# Shaping a nanobody against a DUF4387 domain-containing protein

A tryptophan, with its broad indole ring and a nitrogen able to donate a hydrogen bond, was the most distinctive residue of the site studied here. It lay on a strand of the target, a DUF4387 domain-containing protein from Pseudomonadota.

Target sequence: MTKLADITHKIRSKNAGPFWITIDIFCADEAEFERALIAADSGRVAHALGISISDLKRYNLPDIRVVKFSFPRPTIQGTRFDRDMHGASFANLIAELEVTP

The binder was a nanobody of 120 residues, starting from this sequence: QVQLVESGGGLVQPGGSLRLSCAASGFTISKYHMTWVRQAPGKGPEWIAVITISGKTQRTDSTKGRFTISRDNAKNTLYLQMTSLKPEDTALYYCAKVDLLEDFGLSYYRGPGTQVTVSS

The two are predicted to dock like this:
Amino acid sequence: MTKLADITHKIRSKNAGPFWITIDIFCADEAEFERALIAADSGRVAHALGISISDLKRYNLPDIRVVKFSFPRPTIQGTRFDRDMHGASFANLIAELEVTP
Amino acid sequence: QVQLVESGGGLVQPGGSLRLSCAASGFTISKYHMTWVRQAPGKGPEWIAVITISGKTQRTDSTKGRFTISRDNAKNTLYLQMTSLKPEDTALYYCAKVDLLEDFGLSYYRGPGTQVTVSS
């Protein structure tokens, strides 16, 4: 199965202040970027993160070939989504999204 | 144009309560994440609380649950309910429309703020 991580260069997540997470999907060339624009569907990303799609912001940054997401930290009880979780772990949740042909 | 106007600040004794209001015009607050931020003299800005577009709220641990963010979408107004106020809560409080346009940066539209002073 092809996953989002397999068609992109790098996926990084990090904390943005105390309430926010950002995820950057880095693409090595224009072909990867065009695939990432389609594959990183906001609805599927929101579902994978366990958040409302209305809370997820997507930014397409063609000059540097990045698809960026910003969202509030999930407040799911006792999971890797809580406030104490290292911000980098959110990238893993979307890296495993299956890409449809 | 986009405008935010805070009110409800003032001088209050320790242990007191205040409700801050933030009247918004030029945009619909339910379409954006909204936040309260405070800045004490000589300190950097501190994020206090956020209400998301979907209506979920989070708040900083530093206030130990004493402050609650809410909104009234019909009045296009954001609120901060403050209880058990302490001298260390003395600061300029302002609301902001959150847009996350830059890494870690609030954008920006904020009001001029309302001063809260907690003193005997």

All structures and binding outcomes described here were computed, not measured. Residues were numbered sequentially along each chain, not by an antibody scheme. Each candidate carried one or two swaps in the binder's variable loops (CDR1, CDR2 and CDR3) and was compared with the running best. At first this was the starting design, which could not be placed reliably on the target.

## 1. Val50 to Phe and Phe104 to Trp

Relative to the running best, swapping Val50 to Phe and Phe104 to Trp made the nanobody a poorer predicted binder. Both swaps enlarged hydrophobic side chains, in CDR2 and CDR3 respectively. Neither design had a dependable pose, so contacts could not explain the loss, and the pair was dropped.

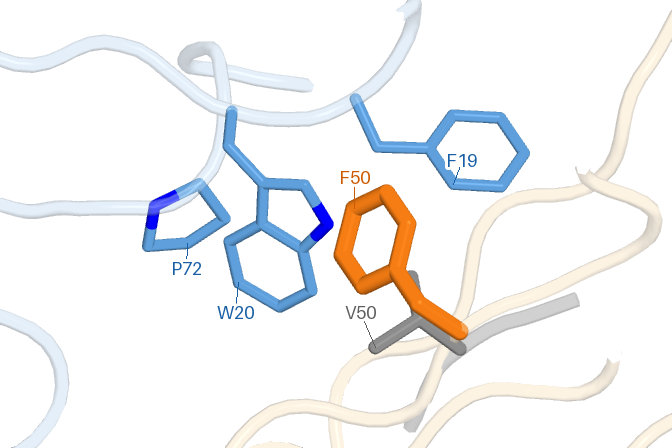
Val50 to Phe, with the old side chain in gray, the new one in orange, and target Phe19, Trp20 and Pro72 in blue. In every panel, a dashed line is a polar contact in that particular model; the description keeps to bonds found in a majority of the models.

## 2. Ser54 to Tyr

When the binder took on Ser54 to Tyr, the computed result was a loss of binding. This CDR2 swap kept a hydroxyl but moved it to the end of a large aromatic ring. The binder's placement remained uncertain, and serine stayed.

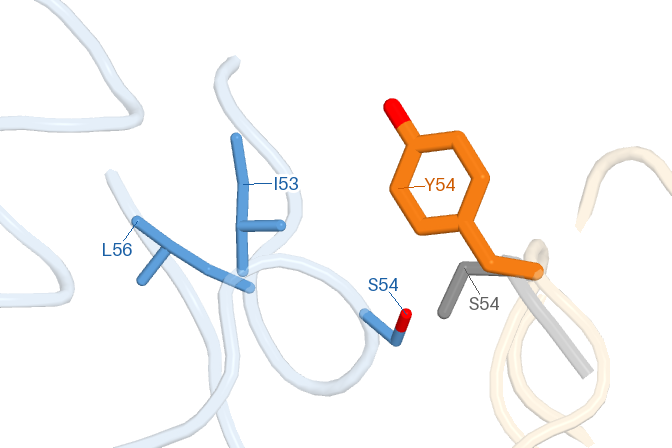
Binder Ser54 to Tyr beside target Ile53, Ser54 and Leu56, with the old binder laid onto the new pose.

## 3. Ile53 to His and Gln58 to Gly

Introducing Ile53 to His and Gln58 to Gly decreased the binder's predicted affinity. CDR2 traded a branched hydrocarbon for a polar ring and lost another side chain altogether. Glycine can loosen a loop, but with two swaps and no trustworthy pose the cause stayed open. Neither was kept.

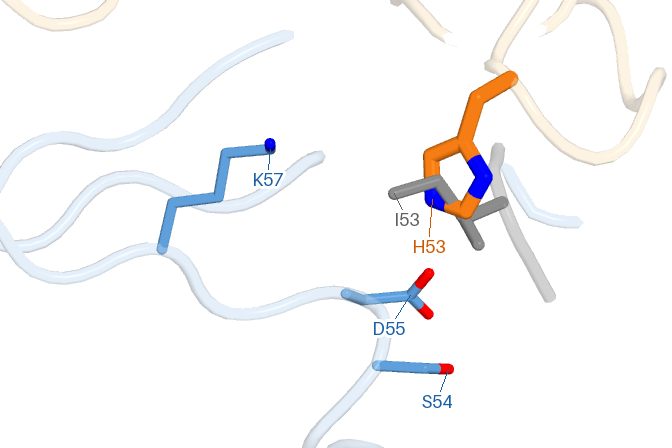
Ile53 to His, shown with target Ser54, Asp55 and Lys57.

## 4. Ser54 to Thr

The Ser54 to Thr mutant was expected to bind less avidly than the running best. Threonine added only a methyl group beside the hydroxyl of this CDR2 residue. No reliable contacts were available to explain its cost, and the swap was discarded.

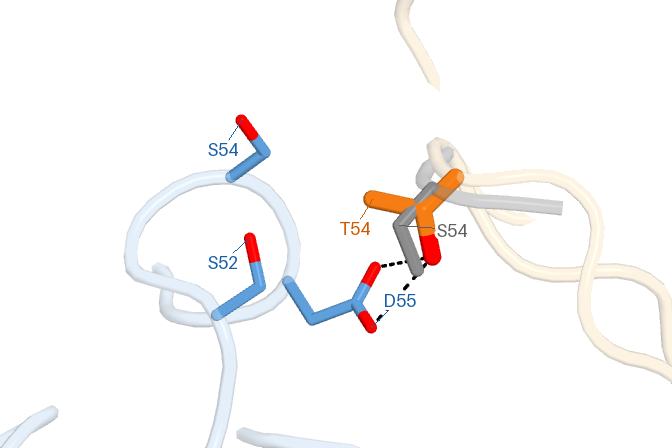
Binder Ser54 to Thr, shown with target Ser52, Ser54 and Asp55.

## 5. Leu100 to Pro and Phe104 to Tyr

Compared with the running best, Leu100 to Pro with Phe104 to Tyr gave a poorer binder in the prediction. Within CDR3, proline restricted the backbone and tyrosine added a hydroxyl to an existing ring. The complex was still ill defined, so neither swap could be singled out, and both were dropped.

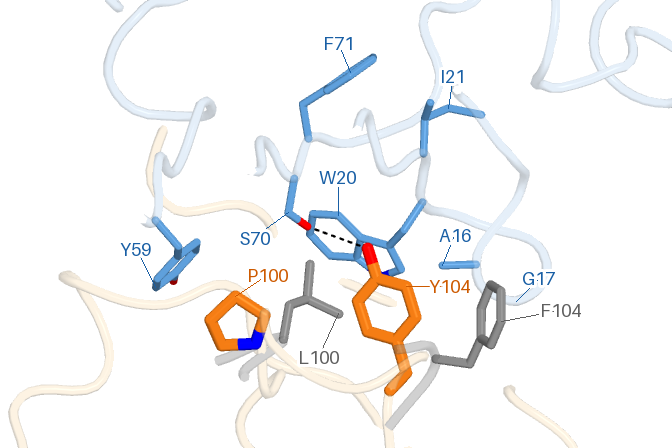
Leu100 to Pro and Phe104 to Tyr among target residues including Ala16, Trp20, Tyr59 and Phe71.

## 6. Ile53 to Asp

With Ile53 swapped to Asp, the modelled result was weaker binding. A negative charge replaced a hydrophobic side chain in CDR2, again without a pose firm enough to interpret. The starting design remained the running best.

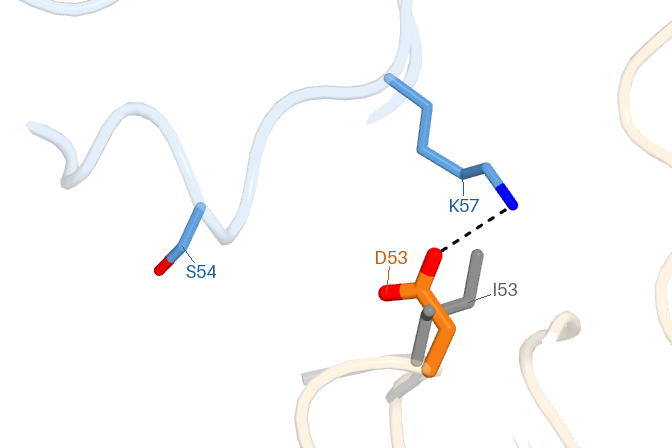
Ile53 to Asp near target Ser54 and Lys57, with the old binder laid onto the new pose.

## 7. Gln58 to Met and Leu100 to Phe

Introducing Gln58 to Met and Leu100 to Phe increased the binder's predicted affinity. The nanobody now took up a well-defined position on the target. Met58 in CDR2 rested against target Phe19 and Pro72, while Phe100 in CDR3 lay against target Tyr59.

Flexible, nonpolar methionine plausibly suited those two hydrophobic rings better than glutamine's amide, and phenylalanine offered the tyrosine an aromatic partner. Because the swaps arrived together, neither could take the credit alone. Both were carried forward.

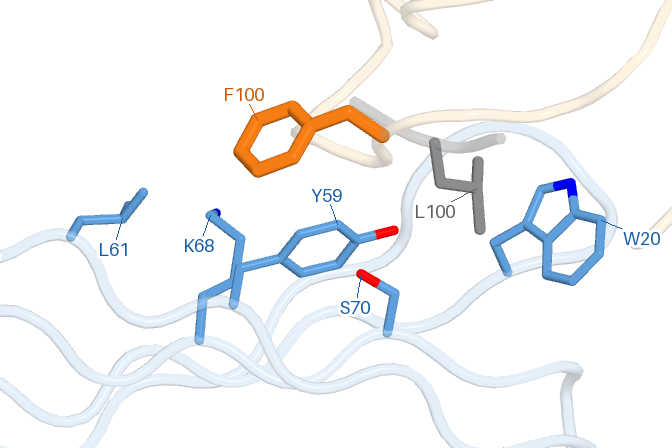
Leu100 to Phe, shown with target Trp20, Tyr59, Leu61, Lys68 and Ser70.

## 8. Tyr32 to Asn

The Tyr32 to Asn mutant was predicted to bind about as well as the running best. In CDR1, tyrosine had made no lasting contact with the target, and asparagine only grazed target Lys57. The position seemed too peripheral for the lost ring to matter, and the running best stayed as it was.

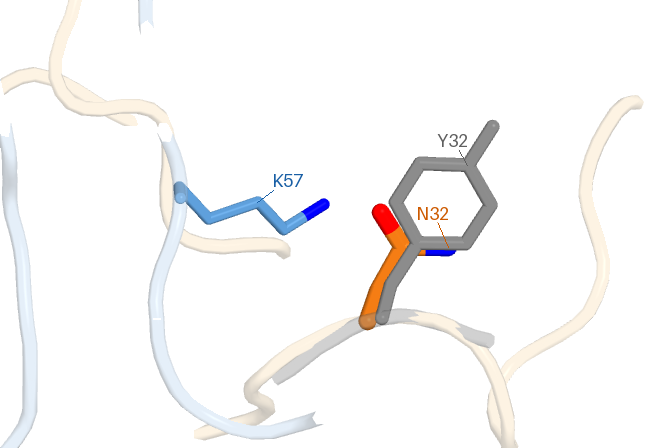
Tyr32 to Asn, shown with target Lys57.

## 9. Phe100 to Arg

Relative to the running best, Phe100 to Arg made the nanobody a far poorer predicted binder. The ring that had met target Tyr59 was gone, and the pose became uncertain again. A flexible, charged side chain was probably a poor substitute for aromatic packing, particularly with target Lys57 and Lys68 nearby. Phe100 was retained.

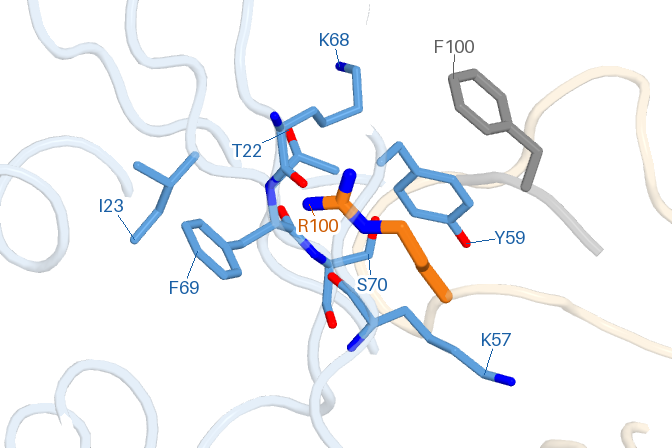
Phe100 to Arg near target residues including Lys57, Tyr59, Lys68 and Ser70, with the variant laid onto the earlier design's pose.

## 10. Lys56 to Ala

When the binder took on Lys56 to Ala, the prediction was a loss of binding. This CDR2 lysine had formed hydrogen bonds with a target loop, at Thr75 and the backbone of Arg73. Alanine's methyl group had neither the reach nor a donor, and it made no persistent contact. The missing bonds were the likely cause, and lysine stayed.

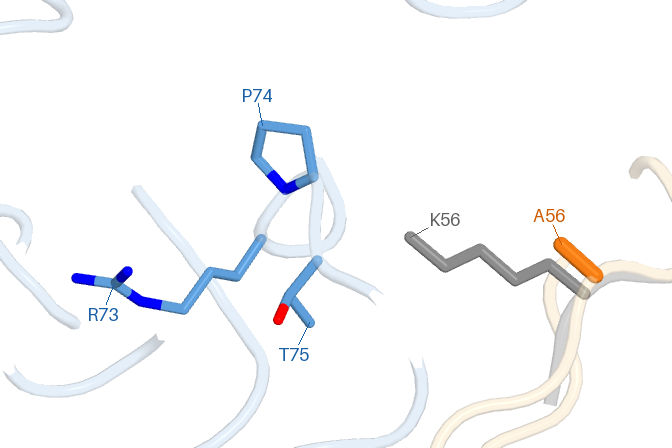
Lys56 to Ala, shown with target Arg73, Pro74 and Thr75.

## 11. Glu102 to Pro

Introducing Glu102 to Pro raised the binder's computed affinity. The CDR3 glutamate had only brushed target Lys68, whereas proline settled against target Tyr59 and Leu61. A compact nonpolar ring apparently served this surface better than a loosely engaged charge, and it may also have steadied the loop. Pro102 joined the running best.

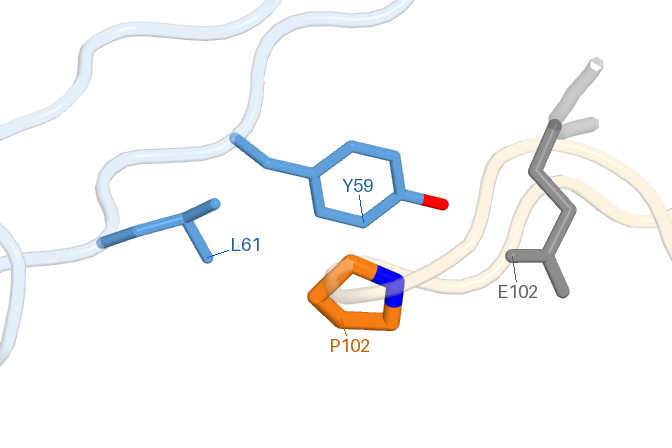
Glu102 to Pro beside target Tyr59 and Leu61, with the old binder laid onto the new pose.

## 12. Ser54 to Thr and Leu101 to Phe

The mutant combining Ser54 to Thr with Leu101 to Phe was expected to bind far less avidly than the running best. Binder Ser54 had hydrogen-bonded to target Asp55 through both backbone and side chain, while Leu101 in CDR3 had made only glancing contact with target Tyr59. After the swaps, no reliable pose remained.

Threonine's methyl may have disturbed the bonds to Asp55, which would fit its loss in candidate 4, but the added bulk at position 101 could also have been responsible. Both swaps were discarded.

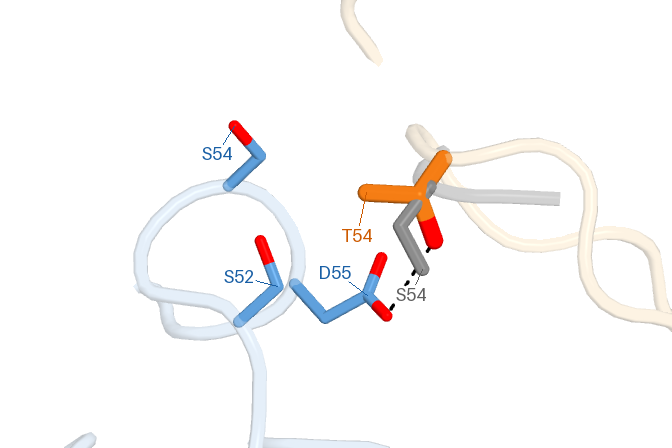
Binder Ser54 to Thr alongside target Ser52, Ser54 and Asp55.

## 13. Leu106 to Ile

Against the running best, Leu106 to Ile made the nanobody a better predicted binder. Both isomers sat against target Ala16 and Trp20, so the changed contacts lay elsewhere in CDR3. Binder Phe100 traded its packing against target Tyr59 for packing against Phe71, and binder Tyr108 gained a hydrogen bond to target Trp20.

Moving the side chain's branch nearer the backbone may have reseated the loop, showing how a conservative swap can act through its neighbors. Ile106 was carried forward.

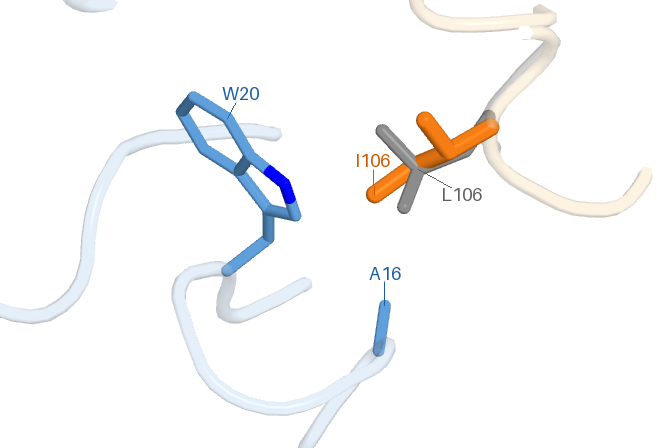
Leu106 to Ile, shown with target Ala16 and Trp20.

## 14. Asp103 to Tyr

With Asp103 swapped to Tyr, the modelled result was an improvement in binding. Aspartate had found no regular partner, but tyrosine reached from CDR3 to lie against target Leu61, Asp63 and Ile64, also hydrogen-bonding to Asp63. The backbones of binder Pro102 and Phe104 gained hydrogen bonds to target Lys68.

Tyrosine seemed well matched to this mixed patch, offering a ring to the aliphatic residues and a hydroxyl to a carboxylate that aspartate would tend to repel. Tyr103 entered the running best.

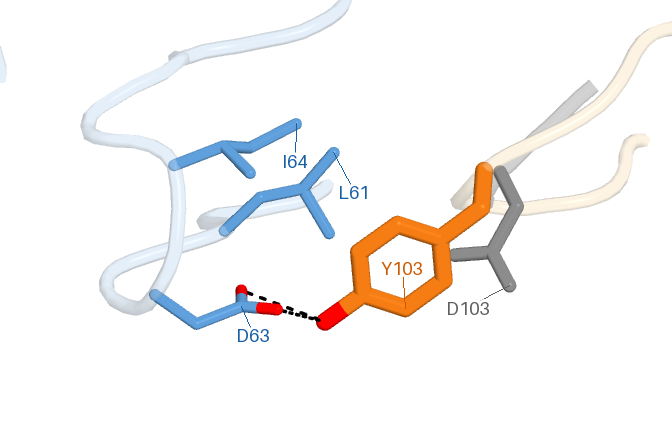
Asp103 to Tyr, shown with target Leu61, Asp63 and Ile64.

## 15. Phe100 to Pro

Introducing Phe100 to Pro sharply decreased the binder's predicted affinity. By now the phenylalanine was nestled among target Trp20, Lys57, Ser70 and Phe71, with a backbone hydrogen bond to Tyr59. Proline kept that bond and still touched Lys57 and Ser70, but lost both aromatic partners.

Elsewhere, binder His33 parted from target Pro72, binder Ile106 left target Ala16, and binder Tyr108 lost its bond to target Trp20. New packing between binder Lys56 and target Thr75 did not make up for this. The phenyl ring appeared to support the wider interface, and it was kept.

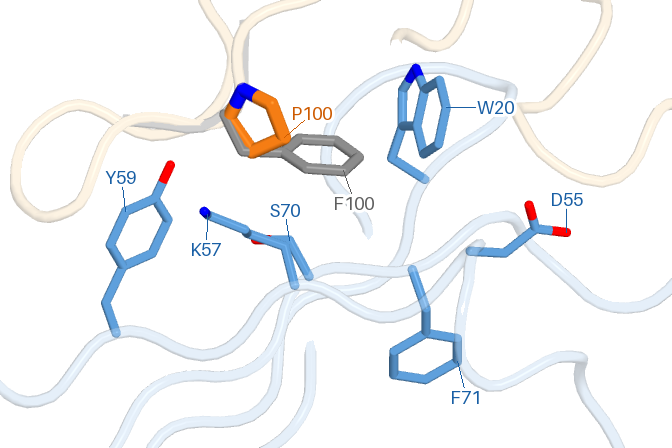
Phe100 to Pro among target Trp20, Asp55, Lys57, Tyr59, Ser70 and Phe71.

## 16. Met58 to Leu

The Met58 to Leu mutant was expected to bind much as the running best did. Leucine kept the contact with target Phe19 but not with Pro72. Binder Lys56 gained packing against target Thr75, while binder Phe104 lost its backbone bond to target Lys68. These changes seemed to balance out, and methionine stayed.

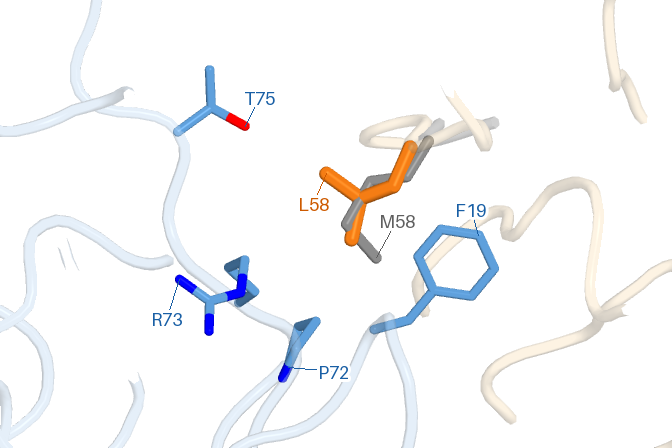
Met58 to Leu, shown with target Phe19, Pro72, Arg73 and Thr75.

## 17. Met58 to Tyr

Relative to the running best, Met58 to Tyr gave a much poorer binder in the prediction. Tyrosine preserved the contacts with target Phe19 and Pro72 and added a hydrogen bond to the backbone of Arg73. Trp47 in the binder's framework also gained contact with target Pro18.

However, binder Lys56 lost its hydrogen bonds to target Arg73 and Thr75. The bulky tyrosine may have displaced the lysine, whose value candidate 10 had suggested. A new hydrogen bond therefore had to be weighed against those it replaced. Met58 was retained.

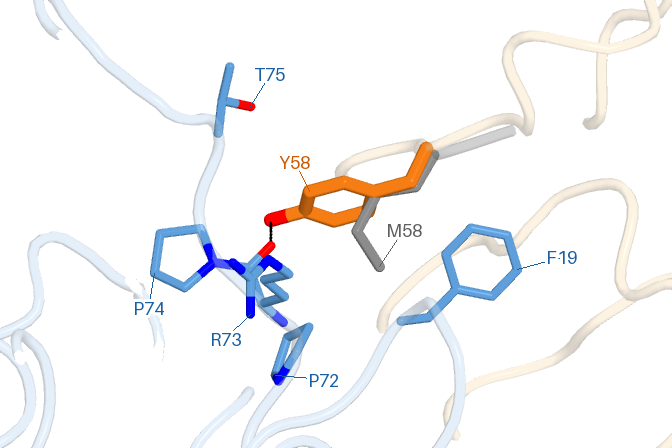
Met58 to Tyr, shown with target Phe19, Pro72, Arg73, Pro74 and Thr75.

## 18. Ser54 to Glu and Phe100 to Ile

When the binder took on Ser54 to Glu and Phe100 to Ile, the computed result was a large loss of binding. The candidate could no longer be placed with confidence. Glutamate put a negative charge where serine had bonded to target Asp55, and isoleucine removed the ring that had met target Trp20 and Phe71. Either could have been damaging, and neither was kept.

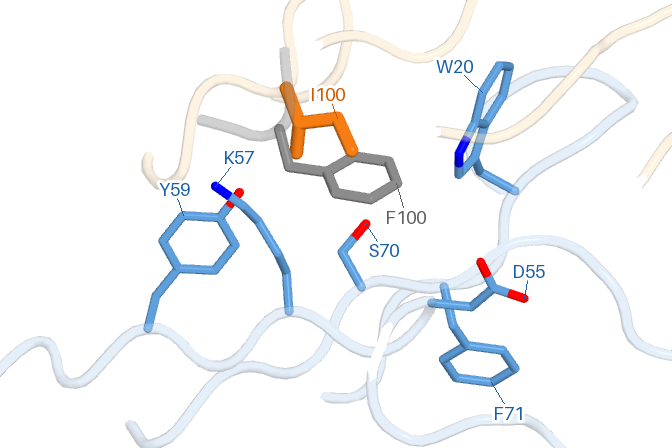
Phe100 to Ile among target Trp20, Asp55, Lys57, Tyr59, Ser70 and Phe71.

## The final design and what the target wanted

The best design overall was candidate 14, predicted to bind far better than the start and modelled with a confident interface. It carried Gln58 to Met, Leu100 to Phe, Glu102 to Pro, Asp103 to Tyr and Leu106 to Ile.

Final sequence: QVQLVESGGGLVQPGGSLRLSCAASGFTISKYHMTWVRQAPGKGPEWIAVITISGKTMRTDSTKGRFTISRDNAKNTLYLQMTSLKPEDTALYYCAKVDFLPYFGISYYRGPGTQVTVSS

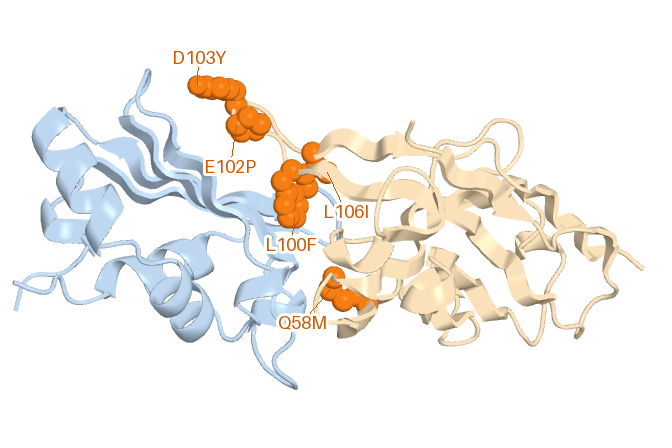
The whole final complex, with the target in pale blue, the binder in pale orange and the side chains that differ from the start as orange spheres.

The predictions favored a binder that surrounded target Trp20 with largely nonpolar surface. An aromatic ring at binder position 100 appeared central, accompanied by His33, Val50, Val98 and Ile106 and by a hydrogen bond from Tyr108. Elsewhere in CDR3 they favored proline at 102 against target Tyr59, tyrosine at 103 for the patch around target Asp63, and a backbone placed to bond with target Lys68.

In CDR2, they favored a nonpolar side chain of moderate size at 58, methionine or leucine, against target Phe19, and lysine at 56 to reach target Arg73 and Thr75. Target Asp55 was held by hydrogen bonds from binder Thr52, Ser54 and the backbone of Ile53, and every candidate that replaced that serine fared worse.

The swaps to avoid, by these predictions, were those that removed the aromatic ring at 100, enlarged Ser54, cut Lys56 short or put a bulky tyrosine at 58.